# An antibody Fv against a RelE/ParE toxin

A lysine projects from a helix of our target, a type II toxin-antitoxin system RelE/ParE family toxin from Flavobacteriaceae, and meets both chains of an antibody Fv. Nearby lie a second helix and a strand bearing aromatic side chains.

Target: MSNDRYSIFWTSIAKQSYVNELDFIKYKWNLKEVEKFMHMVEHQLSLLSNNVLQGRLSVKTGIYKLMISKQTSLFYVYRKDKKQIDLLLFWNNSKNPKALKNLLSKFKS

Starting Fv: VH: QVQLQESGPGLVKPSQTLSLTCSFSGFSLSTSEFRAGWIRQPSGKGLEWLAHIHSNDQKNYNPSLKSRLTISKDTSKNQVSLKITSVTAADTAVYFCARIGVFFDAFDSWGQGTLVTVSS VL: DIQMTQSTSSLSASVGDRVTITCRASQSIGVSLNWYQQKPGKAVKLLIYWTSYLHSGVPSRFSGSGSGTDYTLTISSLQQEDFATYFCQQLYNYSSTFGQGTKLEIK

Predicted complex (target, then binder):
């Protein structure tokens, strides 16, 4: 098992999109469901940082995709020179795939 | 549950180097992802961020003070340290260490602070 | 370089009052705004992170709002233990700055 640990870095877009997901859950359900989702994300990020879990790589963009839940996907990249994972975007899977492609193009040059 | 304790010299003469140490308990720096940093407060004034360090050894410094600051960690001792060179009376303050939340950019645990006075 | 401004340095209020403290950023910081409470002789406490999310154990009478450059901390019904100094803070793009603080005093 690898002894590498990656630190988590939140880009501004990742922060905003995560908060947007929390606000959606709060509006649709309640604060209890927000807390459940936050704990699930924290757990998944812990597994990701410890190399227990890895998302699917898009060779074309160099961006990894991890399904956090059936509803939400996380897009991220490795900064191996810094042992760091840059979180790029939390995406609601029910949204338009064209909008996703446009957003992700902003992180790839 | 996580506790931070600052340790410093109390009194430092002008032009000397101020050395501060933050000791963690209830949280292991050698086995955990963490960020930790230093904030100071001159008497009767606000809070000034100085620096923080990531578990991957990435460091960030207040740009106005960067040339005088060095932050470091010793995970085997469960400590984070700060040095400030060429101190003046303007460096007299209470110095706090704090942990930055792993998944949220906020100082979620603070030490009680240690007073450092720069006086001849 | 992002400057955080709390235009009110002190504010007097009575127990039971609704209190609003404001904070302005010199440029857009999105949701990256935190609020802290400081009492003399005590460790600083995180109240609110990312504009509006209460830290664990913070009473529900505290709330935060805002976006872009303008942010507020509201205490809906002031309690005796809420008399303290309140700081806003941004932690955005690898750096951090604090507002000057707003001292909340007993009227």

Every structure here is a computer model, and every binding effect is predicted from such models rather than measured. Numbering runs sequentially along each chain. Binder residues carry VH or VL; the others belong to the target. Each mutant is compared with the reference, the best design so far.

## The strand and its neighbouring loops

The backbone of VH Thr31 hydrogen-bonds to Arg5. Is the predicted effect of VH Thr31→Ser on affinity positive, negative, or null? Essentially null, so the reference stays. Serine only grazes Arg5, which suggests that the bond contributes little.

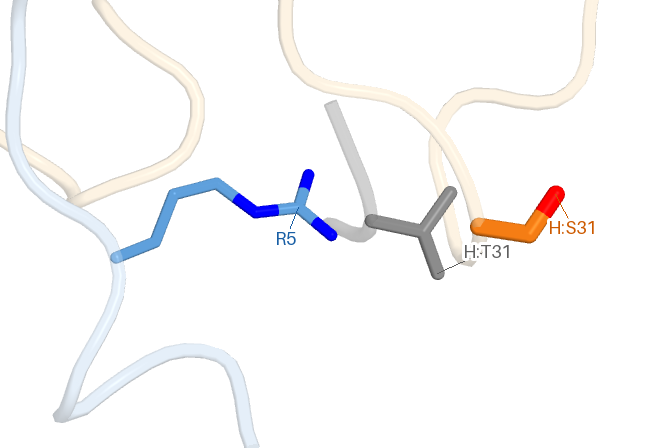
VH Thr31→Ser beside Arg5, with the old side chain gray, the new one orange and the target blue. The close-ups each come from a single predicted structure, whose polar contacts are dashed; a bond that most other predictions lack is treated as absent in the text.

VL Tyr92 rests against Ser12. Does VL Tyr92→Ser improve modelled binding, or is it a liability? It improves binding greatly, and this mutant becomes the reference. The serine hardly reaches Lys15, but VH His54 and VH Gln58 now meet Phe9, and VH Asn56 bonds to Ser7, although some other contacts lapse. Removing the ring may let the whole Fv settle better against the strand.

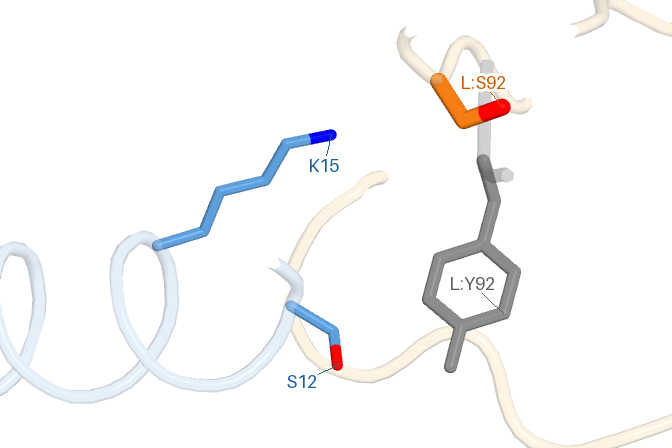
VL Tyr92→Ser with Ser12 and Lys15.

VH Thr31 still bonds to Arg5, and VH Asp105 forms a salt bridge with Lys15. If VH Thr31→Asn and VH Asp105→Gly were the only differences, would predicted binding remain the same? No, it would fall sharply. Asparagine merely brushes Arg5, and glycine makes no lasting contact. Having no side chain at VH 105 may leave a gap or loosen the loop, but we cannot separate the mutations.

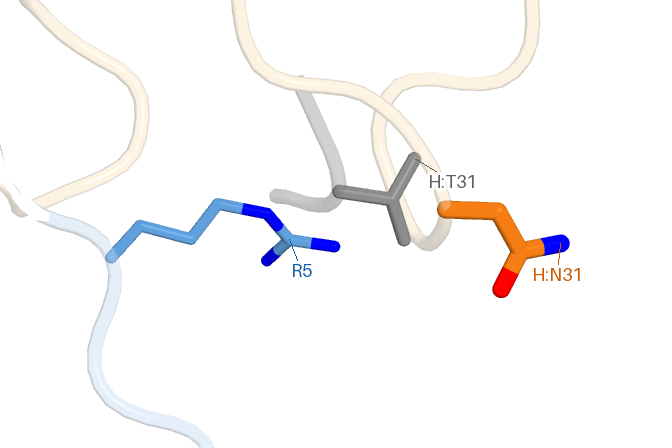
VH Thr31→Asn near Arg5.

VH Ser30 skims Arg5, while VH Glu33 lies against Ser7 and bonds to the Ile8 backbone. How do VH Ser30→Glu and VH Glu33→Trp alter recognition? It is predicted to worsen greatly. The new glutamate's backbone bonds to Arg5, and tryptophan spreads over Arg5, Ser7, Ile8 and Ser49, bonding to Ser49 and the Tyr6 backbone. Yet VH His54 leaves Phe9. The bulky ring may displace its neighbours, though either mutation could be responsible.

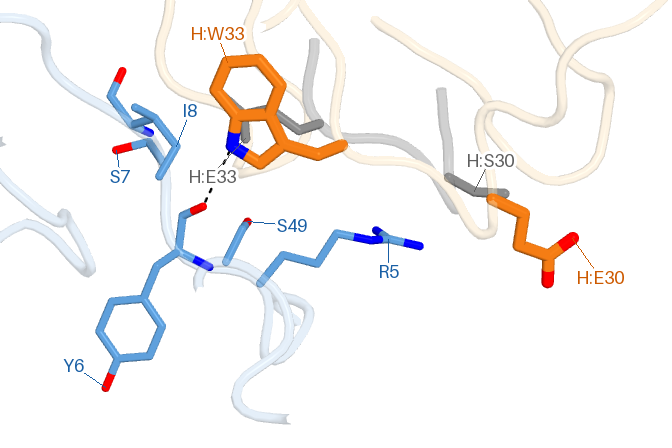
VH Ser30→Glu and VH Glu33→Trp with Arg5, Tyr6, Ser7, Ile8 and Ser49.

## Between the strand and the helices

VH Gly101 has no stable partner on the target. Is the computed effect of VH Gly101→Arg on affinity positive, negative, or null? Positive, and we carry it forward. Arginine forms a salt bridge with Glu42, probably helping by supplying the reach and opposite charge that glycine lacks.

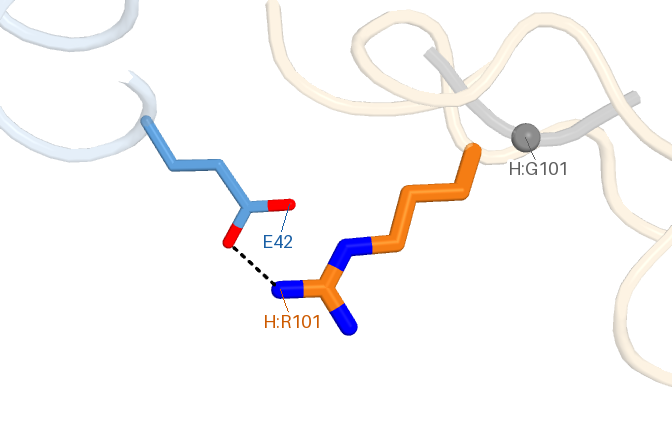
VH Gly101→Arg beside Glu42.

VH Ser32 lightly touches Arg5, and VL Asn93 lies on Phe9. Does pairing VH Ser32→Phe with VL Asn93→Trp improve binding, or is it a liability? It is a predicted liability. Phenylalanine still only grazes Arg5, while tryptophan covers Ile8, Phe9 and Gln84. Farther away, VL Tyr53 loses its bond to the Asp23 backbone, so accommodating one or both rings may shift the Fv.

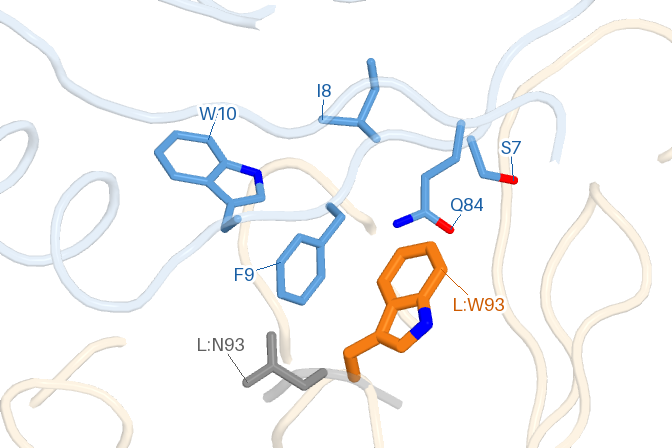
VL Asn93→Trp with Ile8, Phe9 and Gln84.

VL Ser32 hydrogen-bonds to Lys15. With VL Ser32→Phe as the only change, would predicted binding hold steady? No, it would drop steeply. The mutant cannot be placed reliably on the target, so its contacts are unknown. A ring cannot replace the hydroxyl's bond and may crowd the lysine.

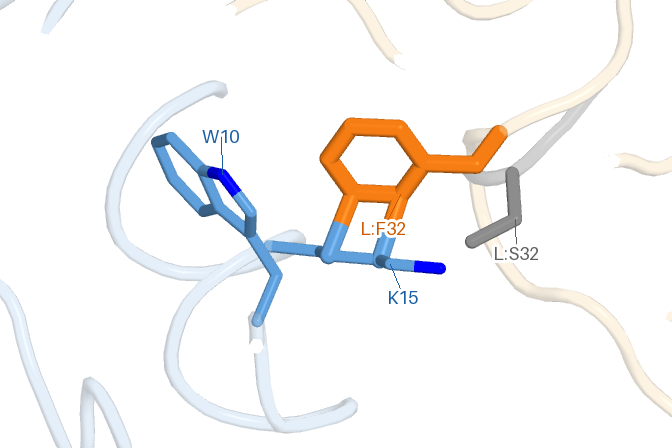
VL Ser32→Phe with Trp10 and Lys15.

In the present reference, VH Glu33 makes no persistent contact. How does VH Glu33→Ala alter recognition? Modelled recognition becomes much worse. Alanine scarcely reaches Arg5 and Ser49, and VH Val102 loses its backbone bond to Trp10. The effect may be indirect, since the local contacts do not explain it.

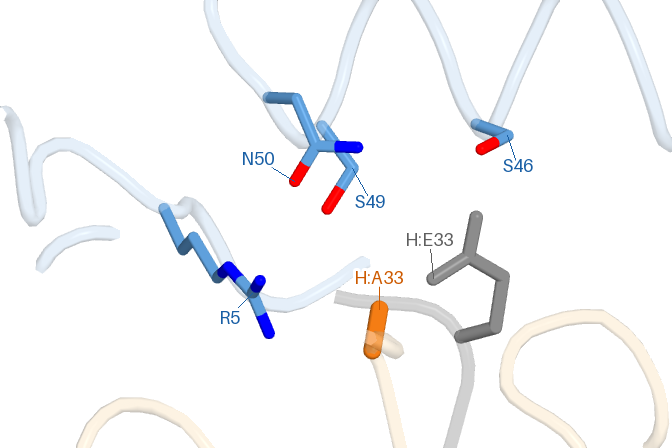
VH Glu33→Ala among Arg5, Ser46, Ser49 and Asn50.

Return to VL Asn93, lying against Phe9. Is the expected effect of VL Asn93→Tyr on affinity positive, negative, or null? Strongly negative. Tyrosine touches Phe9 and bonds to Ser7, but VL Trp50 leaves Val19 and VL Tyr53 releases the Asp23 backbone. As with tryptophan, a large ring here seems to gain the strand at the helix's expense.

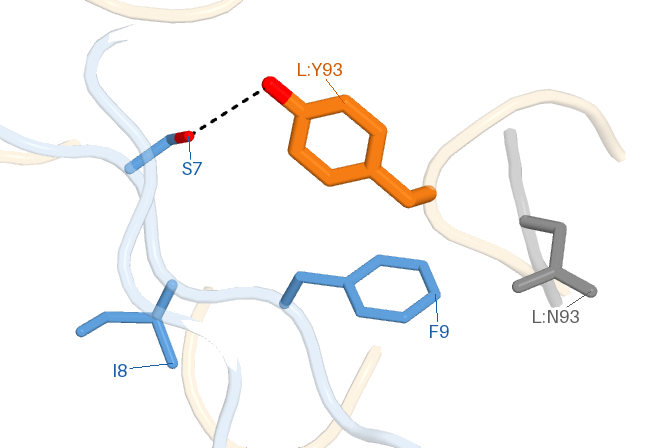
VL Asn93→Tyr with Ser7, Ile8 and Phe9, the old binder laid onto the new pose.

## Around Met38 and Glu42

VH Thr31 now brushes Arg5 and Asn50, while VH Phe103 presses on Glu42 and Leu45. Do VH Thr31→Ser and VH Phe103→Leu help binding or hinder it? They are predicted to help, and both enter the reference. Serine has no regular partner, while leucine nestles against Met38, Val41 and Glu42. Since the serine mutation was neutral earlier, leucine's fit on this partly hydrophobic helix is the likelier cause.

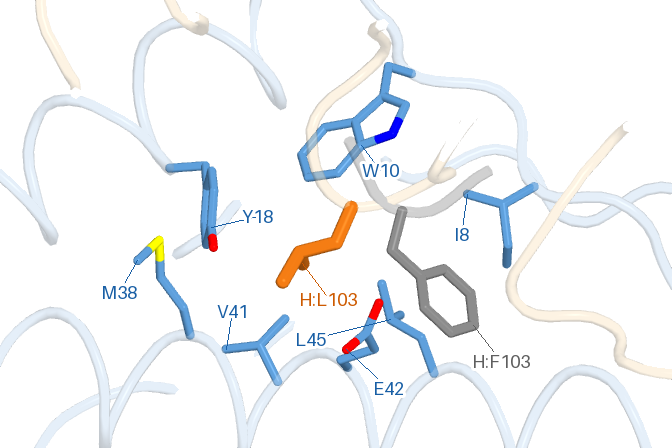
VH Phe103→Leu with Met38, Val41, Glu42 and Leu45.

Next door, VH Phe104 no longer holds a steady contact. If VH Phe104→Ile were the only difference, would computed binding remain the same? Yes, roughly, and we keep phenylalanine. Isoleucine just reaches Met38, suggesting that neither side chain contributes much directly in this pose.

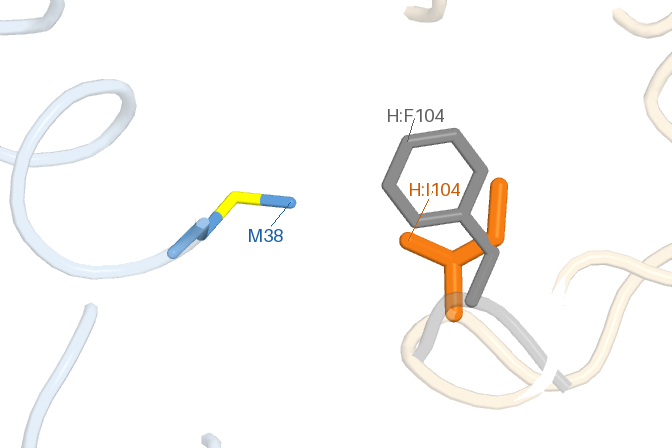
VH Phe104→Ile near Met38.

## The Lys15 helix

VL Ser32 retains its bond to Lys15 in the updated reference. How does VL Ser32→Phe alter recognition in this setting? Predicted recognition again worsens greatly, with no trustworthy pose. The repetition points to a local need for a small or polar residue.

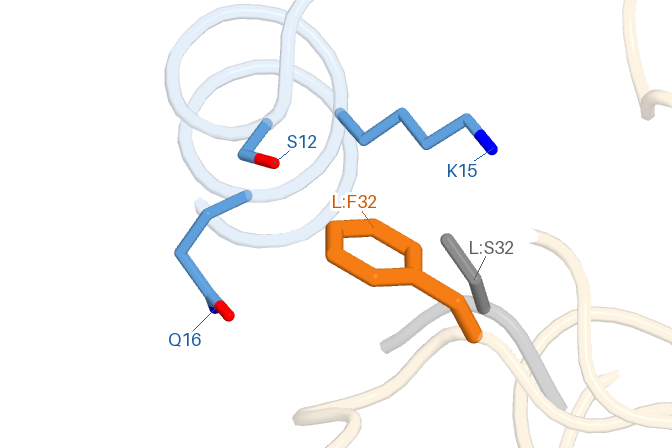
VL Ser32→Phe with Ser12, Lys15 and Gln16.

VL Val31 sits against Lys15, Gln16 and Val19. Is the modelled effect of VL Val31→Ile on affinity positive, negative, or null? Negative. Isoleucine keeps the same partners, but VL Tyr49 loses Met38 and VL Tyr53 loses the Asp23 backbone. Even one extra carbon may nudge VL out of position.

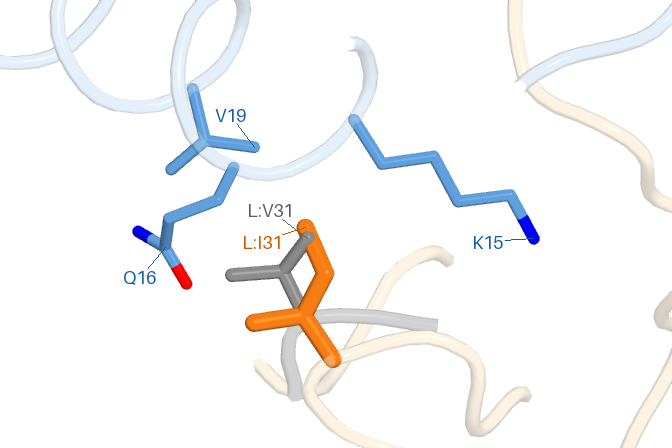
VL Val31→Ile with Lys15, Gln16 and Val19.

VL Trp50 spans Trp10, Lys15, Tyr18 and Val19, while VL Leu91 grazes Lys15. Do VL Trp50→Gln and VL Leu91→Thr improve binding, or are they a liability? They are a large predicted liability. Threonine gains hydrogen bonds to Lys15, but glutamine retains only Val19. Losing the broad aromatic surface plausibly outweighs the new bonds, though neither mutation is tested alone.

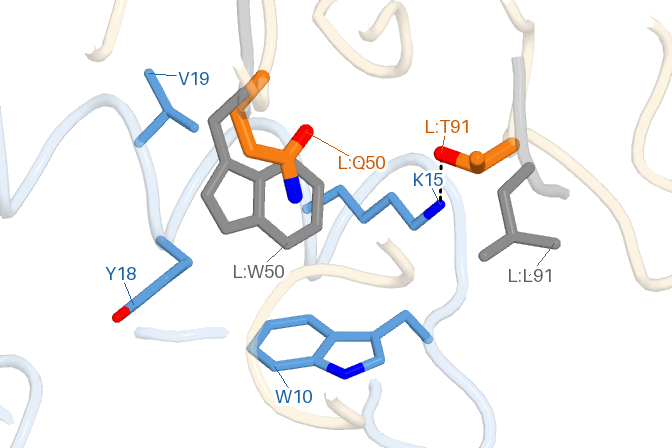
VL Trp50→Gln and VL Leu91→Thr with Trp10, Lys15, Tyr18 and Val19.

## The helical faces and the loops behind them

VH Ala36 makes no sustained contact with the target. Would predicted binding stay the same with VH Ala36→Val alone? Yes, approximately, so alanine remains. Valine also stays clear of the target, and its extra bulk appears to be tolerated.

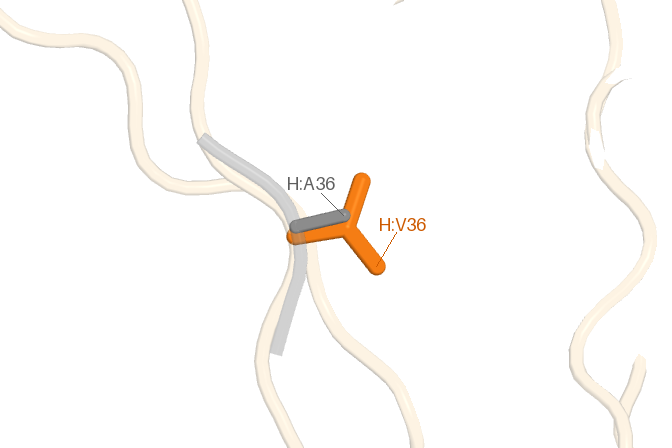
VH Ala36→Val, with no target residue close enough to draw.

VH Leu103 lies against Met38, Val41 and Glu42. How does VH Leu103→Phe alter recognition? Computed recognition worsens. The ring adds Trp10, Tyr18 and Leu45 to those partners, but VL Tyr53 loses its hydrogen bonding to Asp23. This reversal isolates the preference for leucine, whose smaller size may let both chains seat together.

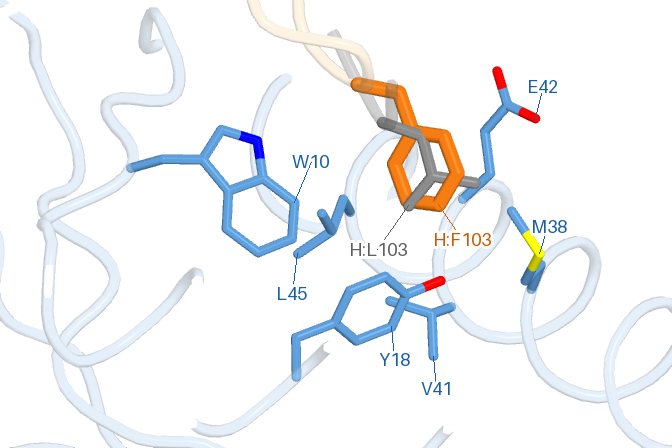
VH Leu103→Phe with Trp10, Tyr18, Met38, Val41, Glu42 and Leu45.

Consider VL Val31 again, on Lys15, Gln16 and Val19. Is the predicted effect of VL Val31→Tyr on affinity positive, negative, or null? Strongly negative. No dependable pose emerges, but taken with isoleucine, the result suggests little spare room against this helix.

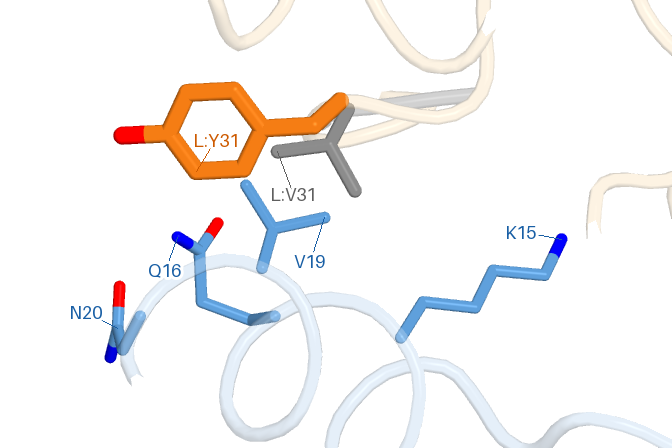
VL Val31→Tyr laid onto the earlier design's pose, with Lys15, Gln16, Val19 and Asn20.

VH Glu33 now touches Ser46 and the similarly charged Glu42, while VH Asp105 keeps its salt bridge with Lys15. Do VH Glu33→Leu and VH Asp105→Gln improve binding, or are they a liability? They improve predicted binding, and both are kept. Leucine fits against Glu42, Leu45 and Ser46, glutamine rests on Trp10, and VH Ser32 gains bonds to Ser49 and Asn50. Relieving charge repulsion while preserving side-chain bulk may repay the lost salt bridge, but credit belongs to the pair.

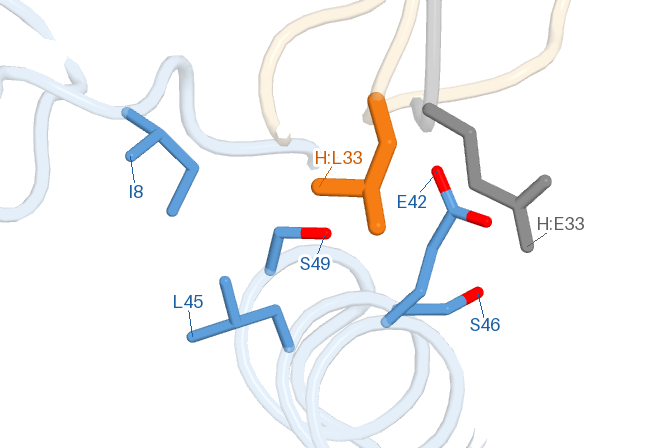
VH Glu33→Leu with Glu42, Leu45 and Ser46.

## The whole interface

This last mutant is the best overall, with far better predicted binding than the start. It carries VH Thr31→Ser, VH Glu33→Leu, VH Gly101→Arg, VH Phe103→Leu, VH Asp105→Gln and VL Tyr92→Ser.

Final Fv: VH: QVQLQESGPGLVKPSQTLSLTCSFSGFSLSSSLFRAGWIRQPSGKGLEWLAHIHSNDQKNYNPSLKSRLTISKDTSKNQVSLKITSVTAADTAVYFCARIRVLFQAFDSWGQGTLVTVSS VL: DIQMTQSTSSLSASVGDRVTITCRASQSIGVSLNWYQQKPGKAVKLLIYWTSYLHSGVPSRFSGSGSGTDYTLTISSLQQEDFATYFCQQLSNYSSTFGQGTKLEIK

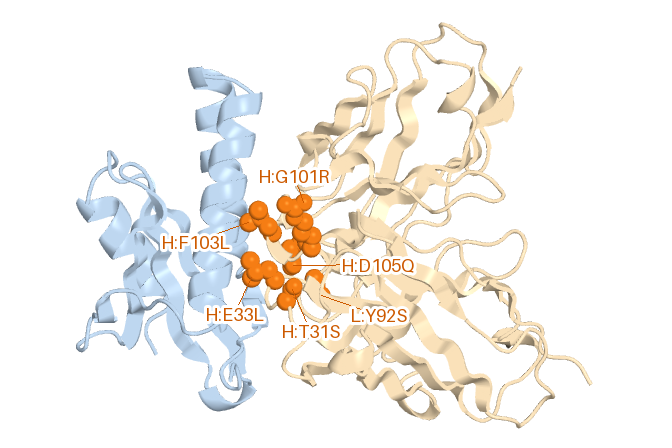
The final complex, with the target pale blue, the binder pale orange and side chains that differ from the start as orange spheres.

So what does this target want? Along the Lys15 helix, the predictions favor compact VL Val31 and small, hydrogen-bonding VL Ser32, probably together with the broad ring of VL Trp50. Nearby, they favor serine over tyrosine at VL 92, and asparagine at VL 93 against Phe9.

On the Glu42 helix, they favor a positive charge at VH 101 and a medium-sized aliphatic side chain at VH 103. VH Leu33 and VH Gln105 are favored as a pair, covering that helix and Trp10 respectively.

The predictions argue against aromatic rings at VL 31, 32 and 93, against trimming VH 33 to alanine and, less certainly, against tryptophan there or glycine at VH 105. Above all, they favor side chains sized to keep both chains seated, since extra contact at one position often comes with losses elsewhere.